# Substitutions in a minibinder against a DNA ligase D polymerase domain

The target is a DNA ligase D polymerase domain-containing protein from Actinomycetota.

Target sequence: MRQTIKVGRRRVEVTRLDKPMFPSGETKGDLVHYYADVAEALVRHAKGRPIAMQRFPEGVGHEGFFQKQAADYYPDWVRTVTVPKRGGELEEVVLCDAPTLVYLANQAVVTPHLWLSRADHLDRPDRLIFDFDPSGGTFAEIRRAAQDCGELLREEGLEPFAMVTGSRGIHVTVPLRRRAATGFDRVRAFARQVAEEMVARDPRRLTLEARKAKRGDRILIDIMRNGYAQTAVAPYALRARDRAPVAMPLRWEELEDSRLRPDRWRMKSALERLEQDGDAWSDIRSHARPLP

Starting binder sequence: SIIDEIKELNKELKKLMAEAKDSGDFEAYEEFRELAQEAQMLKYKIKQAYKNGGDDSEKKLKILKKKYKQLKKKAKKIMKAYKEKN

Predicted starting complex, target first:
Amino acid sequence: MRQTIKVGRRRVEVTRLDKPMFPSGETKGDLVHYYADVAEALVRHAKGRPIAMQRFPEGVGHEGFFQKQAADYYPDWVRTVTVPKRGGELEEVVLCDAPTLVYLANQAVVTPHLWLSRADHLDRPDRLIFDFDPSGGTFAEIRRAAQDCGELLREEGLEPFAMVTGSRGIHVTVPLRRRAATGFDRVRAFARQVAEEMVARDPRRLTLEARKAKRGDRILIDIMRNGYAQTAVAPYALRARDRAPVAMPLRWEELEDSRLRPDRWRMKSALERLEQDGDAWSDIRSHARPLP
Amino acid sequence: SIIDEIKELNKELKKLMAEAKDSGDFEAYEEFRELAQEAQMLKYKIKQAYKNGGDDSEKKLKILKKKYKQLKKKAKKIMKAYKEKN
């Protein structure tokens, strides 16, 4: 059944709202309404960024795929940016507003993934991200690794922000001042320097070794998202997992809470938390610092 | 089948992604990741074209198979260059 919903100043056409999207029973209607309700917070962090769209047209119980190219049938009001690639160009969606987010939800985009830069200066990152992979450790150890990362980043004059991924781990995100001299090569080099120092301080628990056979129970410090055209899950986005968990921004102090789980928040509890506590990352831009 | 070919290509790309990640080769990692994501998208679209049938699906399948052939050629070139470097 075709219908429209009002999102900001725009009416967005939506279809097949009864379609099951998650094994736990959430529908495309639930997806669309979640993103409409969360859009103010999510778009605050996504605004102006190109995205990769993680789509599940048949629902998350089936294989999904990433799509970067904006489809030809997308409405003209969905903003795009031309992105150079090897052998050509892509027209990538720029997540600028709530109507775009809701439109994408209706296209079965379960999870938007954001560039670490914005469309007006694709080569000037304003984020640095450390992803703590729980391949071997307990979540308590993951929380400790994130805290240790934050201490090291503060020693370097940077301000870290934490997010549970809605999957298994934690992202430590650092807002950076955009500078022409600070491209992705410098951000990657700094991320590696920090990760190597962390491993040197705690080699029994932390590793840069990606292969499971070699890392055992140690926690992988994953820095690979720090690259041109690479993306990370949007804050407040749903994850393509049973029960539709949310990538949830934290107040830094919440890393101390032993009850914290990487998938603690779902659609309803995420919206309740926003209503009660506001956006934990509301001031992230005011803490942007130059990369040392 | 073409679906089986794509599955094998993705398996190899994921292995090379892990190797590139271990060595800190961001450029290689990024290239393999992009190839794997494109391959997965083509796999989905090809499966849908087989399910739907009809004239539109046959035309779409022809286009998708051509895109896969181009992707396979590009992936083999990149993988060969990576293996020769390492």

All structures and effects on binding described here are computed predictions rather than measurements.

## Asp22Ala, Gly24Ser and Tyr44Met

The prediction is that Asp22Ala, Gly24Ser and Tyr44Met together weaken binding greatly. The mutant has no reliable modelled position on the target. In the parent, here the starting binder, Asp22 on helix 1 forms a salt bridge with target Arg211 and hydrogen bonds to the backbone of Ala210 and Arg211. Binder Tyr44, on helix 2, rests against target Pro57 and Phe65 and hydrogen-bonds to Glu58, while the binder's loop residue Gly24 only grazes target Arg192. Losing both the carboxylate and the aromatic ring plausibly loosens widely separated anchors. The parent is kept.

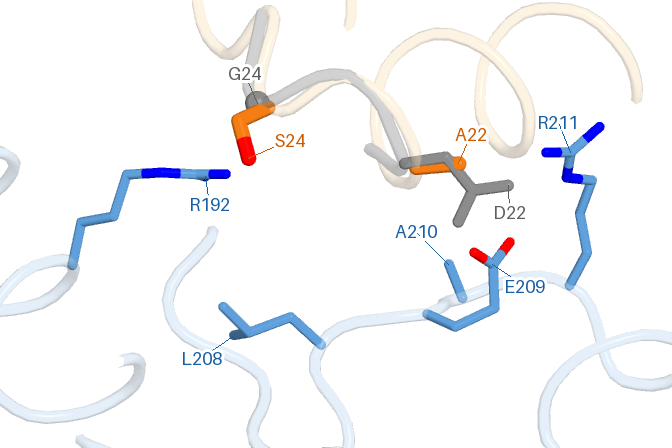
Asp22Ala and Gly24Ser, laid onto the parent's pose near target Arg192, Ala210 and Arg211, with old side chains gray, new ones orange and target residues blue. Here and below, any dashes link polar atoms that lie close in one sampled model; the discussion ignores those that don't recur across predictions.

## Asp25Thr, Phe26Trp and Gln37Tyr

Under Asp25Thr, Phe26Trp and Gln37Tyr, the predicted interface becomes much weaker. In the binder's loop, Thr25 gives up a marginal contact with target Met224. On helix 2, Trp26 meets target Arg188, Ile223 and Met224 just as phenylalanine did, and Tyr37 adds target Lys68 to the existing Phe66 contact. The larger rings may fit poorly, but the contacts do not explain the loss. The parent stays.

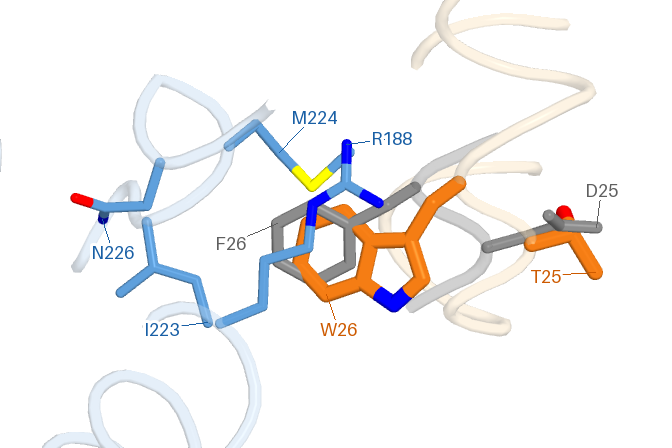
Phe26Trp and Asp25Thr with target Arg188, Ile223 and Met224.

## Tyr29Leu, Gln48Arg and Ile78Glu

With Tyr29Leu, Gln48Arg and Ile78Glu, the binder is predicted to hold the target less avidly. Leu29 on helix 2 still lies against target Met224, but nearby binder Phe26 loses target Ile223. Binder Arg48 drops a faint contact with target Glu58, and Glu78 on helix 3 gains a salt bridge to target Arg86. Leucine may fill the space beside Met224 less well than a flat ring. The mutant is set aside.

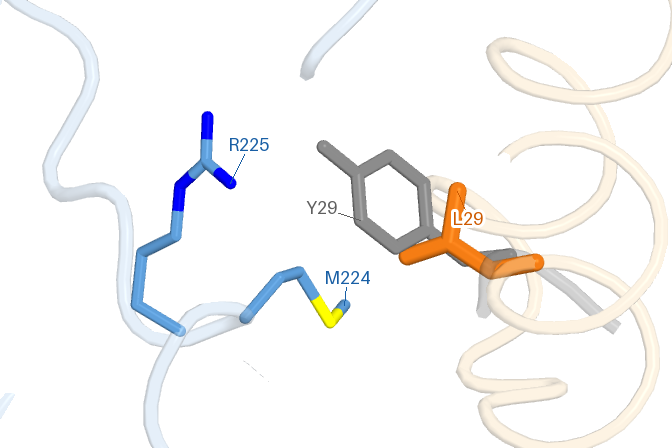
Tyr29Leu beside target Met224 and Arg225.

## Glu30Gln, Gln40Met and Met41Asn

The expectation is that Glu30Gln, Gln40Met and Met41Asn, all on helix 2, weaken binding sharply. Neutral Gln30 trades the salt bridge to target Arg188 for a hydrogen bond to the Tyr228 backbone. Binder Met40 loses contact with target Phe65 and the Gly64 backbone. Binder Asn41 hydrogen-bonds to the target's Phe66 backbone but no longer covers Phe65 and Gln67.

Binder Glu34 also loses its salt bridge to target Lys68, while binder Lys51 gains one to Glu58. The new polar contacts apparently cannot repay the lost charge pairing and packing, and the parent remains.

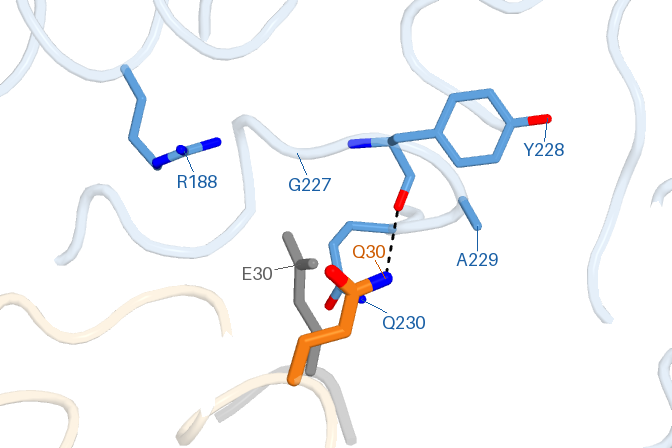
Glu30Gln near target Arg188, Tyr228 and Gln230.

## Asp25Phe, Gln40Val and Met41His

Under Asp25Phe, Gln40Val and Met41His, the modelled interface is neither stronger nor weaker. Binder Phe25 makes no lasting contact. Binder Val40 gives up the hydrogen bond to target Gly64 but lies against Glu63 and Phe65, and binder His41 keeps methionine's contacts with target Phe65 and Gln67. Elsewhere, binder Glu38 gains a salt bridge to target Lys85, and binder Asp22 loses Ala210. Keeping Phe65 covered may help this mutant hold level, but it does not replace the parent.

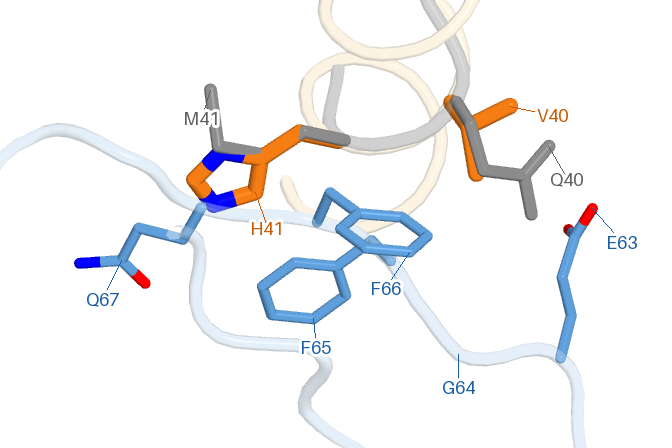
Gln40Val and Met41His beside target Glu63, Phe65 and Gln67.

## Lys21Arg, Arg33Phe and Lys74Gln

With Lys21Arg, Arg33Phe and Lys74Gln, the binder is expected to bind far less avidly. On helix 1, Arg21 preserves the salt bridge to target Asp222 but loses lysine's packing against Asp222 and Met224, so the same charge need not give the same fit. On helix 2, Phe33 removes a positive charge near target Arg225 yet only brushes that residue and Gln230. Gln74 on helix 3 settles against target Arg86. No single substitution can be blamed, and the parent is retained.

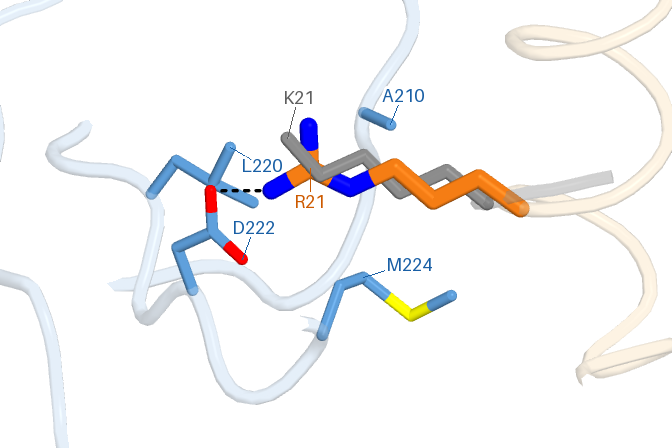
Lys21Arg with target Ala210, Asp222 and Met224.

## Met17Glu, Glu30Asp and Gln37Ile

The prediction is that Met17Glu, Glu30Asp and Gln37Ile strengthen binding. On helix 2, the shorter Asp30 keeps the salt bridge to target Arg188 and adds a hydrogen bond to Gln230. Binder Ile37 offers target Phe66 a nonpolar surface in place of an amide, which should suit an aromatic neighbor. Position 17 on helix 1 makes no consistent contact before or after. The credit cannot be divided, and all three substitutions pass into the new parent.

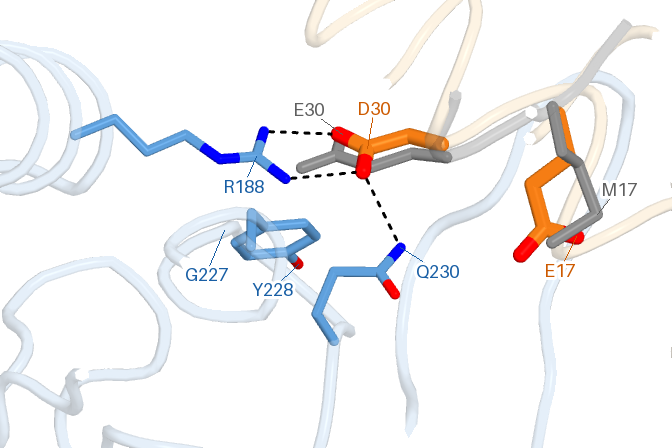
Glu30Asp and Met17Glu, shown with target Arg188 and Gln230.

## Asp30Glu, Glu34Ser and Lys43Val

Under Asp30Glu, Glu34Ser and Lys43Val, the computed interface becomes far weaker. Binder Glu30 still pairs with target Arg188, but neither it nor binder Arg33 now hydrogen-bonds to Gln230. Further along helix 2, Ser34 and Val43 abandon salt bridges to target Lys68 and Glu63, respectively. These short, neutral side chains probably cannot reach the charged partners. The parent is unchanged.

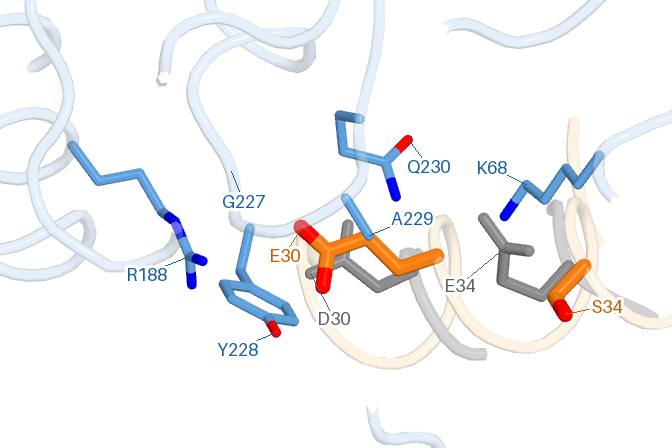
Asp30Glu and Glu34Ser with target Lys68, Arg188 and Gln230.

## Arg33Leu, Gln48Ala and Lys74His

With Arg33Leu, Gln48Ala and Lys74His, the binder may well bind much less avidly, by prediction. Binder Leu33 relieves the like-charge pairing with target Arg225 but forfeits the hydrogen bond to Gln230. Binder Ala48 loses a glancing contact with target Glu58, and binder His74 gains a hydrogen bond to target Arg86. Like phenylalanine, leucine may be a poor match for the polar surroundings of position 33, though both mutants also alter position 74. The parent is kept.

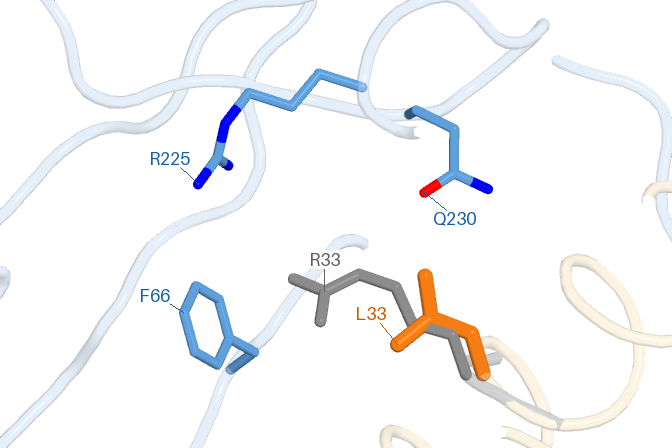
Arg33Leu near target Phe66, Arg225 and Gln230.

## Tyr29Lys, Glu31Met and Lys47Pro

The expectation is that Tyr29Lys, Glu31Met and Lys47Pro weaken binding severely. The mutant cannot be placed on the target with confidence. In the parent, Tyr29 lies against target Met224 and hydrogen-bonds to Arg225, while binder Glu31 and Lys47 form salt bridges with target Arg86 and Glu63, respectively. Lysine at 29 could repel Arg225, neither salt bridge can survive, and proline, lacking a backbone NH, may distort helix 2. The mutant is discarded.

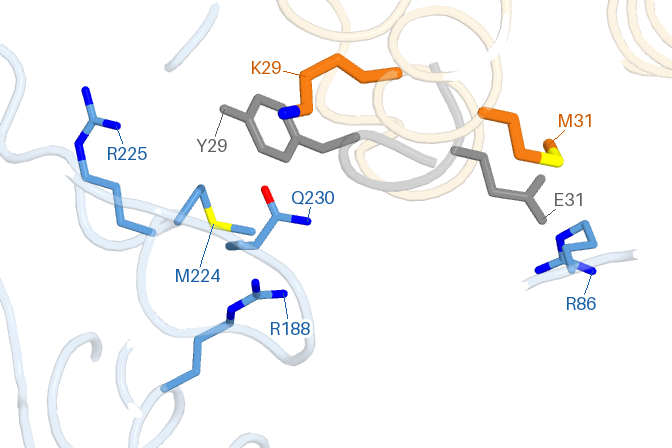
Tyr29Lys and Glu31Met with target Arg86, Met224 and Arg225.

## Glu19Asp, Asp30Glu and Met41Phe

Under Glu19Asp, Asp30Glu and Met41Phe, the predicted interface stays about as strong. Position 19 on helix 1 only skims target Arg211 with either acid, and binder Phe41 preserves contact with target Phe65 and Gln67. Binder Glu30 again keeps target Arg188 while losing the hydrogen bond to Gln230. Its tolerance here suggests that the earlier Asp30Glu mutant suffered mainly from Glu34Ser, Lys43Val or both. The parent stays.

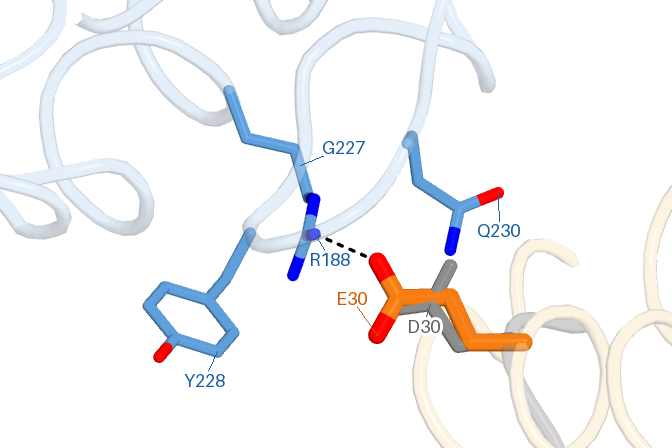
Asp30Glu beside target Arg188 and Gln230.

## Phe26Ala, Arg33Thr and Met41Tyr

With Phe26Ala, Arg33Thr and Met41Tyr, the binder is predicted to bind more avidly. Binder Tyr41 covers target Phe65 and Gln67 and adds a hydrogen bond to Gln67, which phenylalanine did not supply. Small, polar Thr33 on the binder loses its hydrogen bond to target Gln230 but removes the positive charge beside Arg225. Binder Ala26 retains target Arg188 while releasing Ile223 and Met224, so a large side chain is dispensable there.

Binder Ile37 now also reaches target Lys68, and binder Lys74 comes near the like-charged Lys85. Less bulk at 26 and 33 may let helix 2 seat better, although no effect is isolated. This mutant becomes the parent.

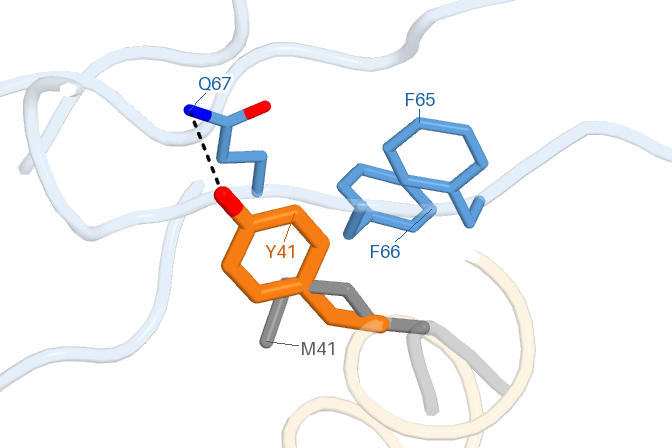
Met41Tyr against target Phe65, Phe66 and Gln67.

## Asp22Glu, Ser57Gly and Lys74Leu

The prediction is that Asp22Glu, Ser57Gly and Lys74Leu leave binding essentially unchanged. Binder Glu22 keeps the salt bridge to target Arg211 but loses the backbone hydrogen bonds, suggesting that charge matters more at this position. On helix 3, Leu74 exchanges an unfavorable approach to target Lys85 for packing against Arg86, which could offset that loss. Binder position 57 makes no regular contact with either side chain. The parent is retained.

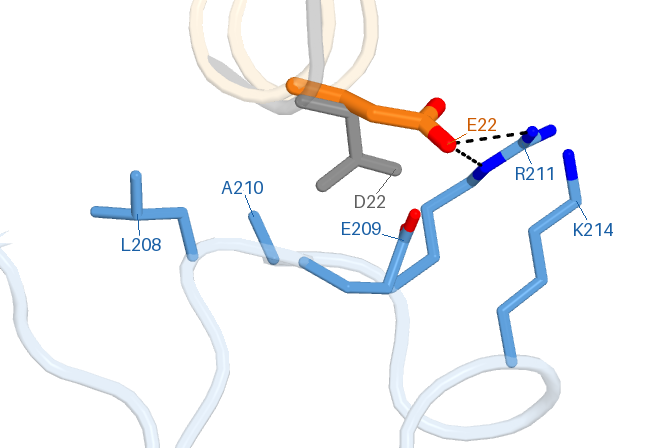
Asp22Glu near target Glu209, Ala210 and Arg211.

## Glu34Asn, Gln40Gly and Ala81Glu

Under Glu34Asn, Gln40Gly and Ala81Glu, the modelled interface is about as strong as before. Binder Asn34 holds target Lys68 by a hydrogen bond instead of a salt bridge. Binder Gly40 loses hydrogen bonds to target Glu63 and Gly64, along with most of the Phe65 contact. Glu81 on helix 3 gains a salt bridge to target Arg86, which may compensate. Neither Gln40 nor the charge at 34 appears indispensable, but the parent remains.

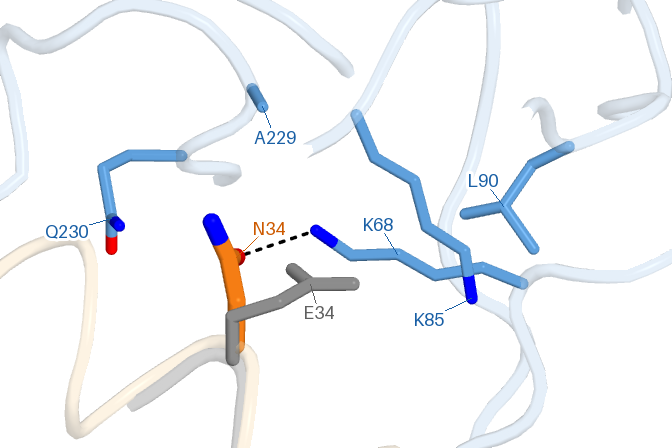
Glu34Asn with target Lys68 and Lys85.

## Glu34Asp, Gln40Arg and Tyr44Phe

With Glu34Asp, Gln40Arg and Tyr44Phe, the binder is expected to bind far less avidly. Yet binder Asp34 forms salt bridges with target Lys68 and Lys85, binder Arg40 pairs with target Glu63, and binder Phe44 still rests on target Pro57 and Phe65. Binder Tyr41 does lose its hydrogen bond to target Gln67, but the contacts hardly account for so large a decline. The parent is kept.

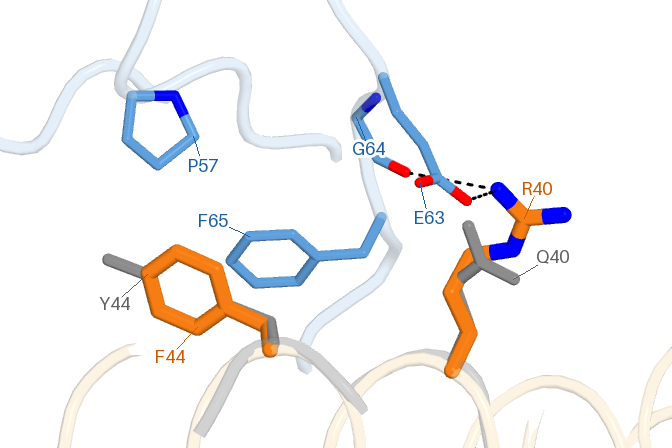
Gln40Arg and Tyr44Phe with target Pro57, Glu63 and Phe65.

## Gln40Met, Tyr44Gln and Lys51Tyr

The expectation is that Gln40Met, Tyr44Gln and Lys51Tyr weaken binding. Binder Met40 loses the hydrogen bonds to target Glu63 and Gly64 and only grazes Phe65. Binder Gln44 keeps target Phe65 but releases Pro57. Tyr51 on helix 2 drops a faint contact with target Glu58, and binder Ile37 loses target Lys68. Since glycine is tolerated at 40, the missing ring at 44 is a plausible cause, though methionine may carry its own cost. The parent stands.

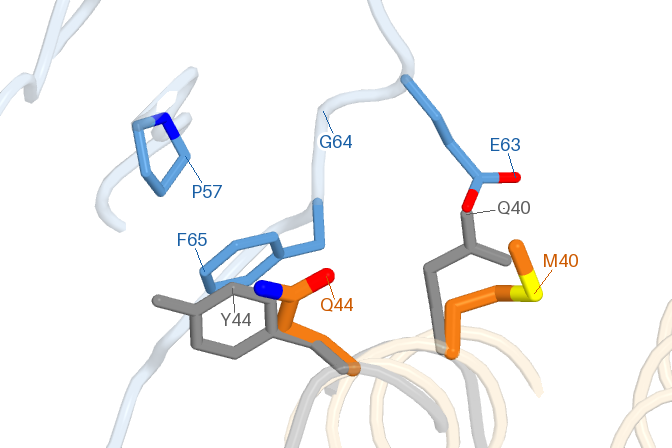
Gln40Met and Tyr44Gln with target Pro57, Glu63 and Phe65.

## What the predictions favor

The best design carries Met17Glu, Phe26Ala, Glu30Asp, Arg33Thr, Gln37Ile and Met41Tyr. It is predicted to bind better than the starting binder, with a confidently modelled interface.

Final binder sequence: SIIDEIKELNKELKKLEAEAKDSGDAEAYDEFTELAIEAQYLKYKIKQAYKNGGDDSEKKLKILKKKYKQLKKKAKKIMKAYKEKN

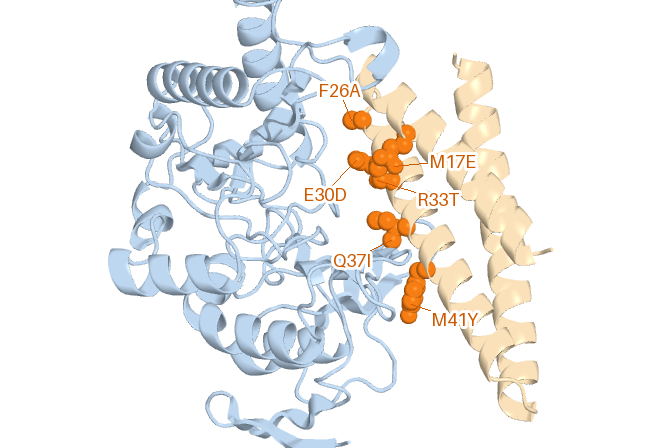
The final complex, with the target pale blue, the binder pale orange and side chains that differ from the start as orange spheres.

Because every mutant combines substitutions, these preferences are inferences. On helix 1, the predictions favor Lys21 against target Asp222 and Met224, and an acid at 22 for target Arg211.

Helix 2 carries most of the interface. Its preferred packing residues are Tyr29 on target Met224, Ile37 on Phe66, Tyr41 on Phe65 and Gln67, and Tyr44 on Pro57 and Phe65. Acids at binder positions 30, 31 and 38 complement target Arg188, Arg86 and Lys85, respectively, and binder Lys43 and Lys47 complement target Glu63. Glutamate or asparagine suits binder position 34, facing target Lys68. Small side chains suit binder positions 26 and 33, and position 40 accepts glutamine, valine or glycine.

The predictions discourage tryptophan at binder position 26, large nonpolar residues at 33, methionine or arginine at 40, proline within helix 2, and replacement of Tyr29 or Tyr44. An added salt bridge alone is no reason to expect tighter binding.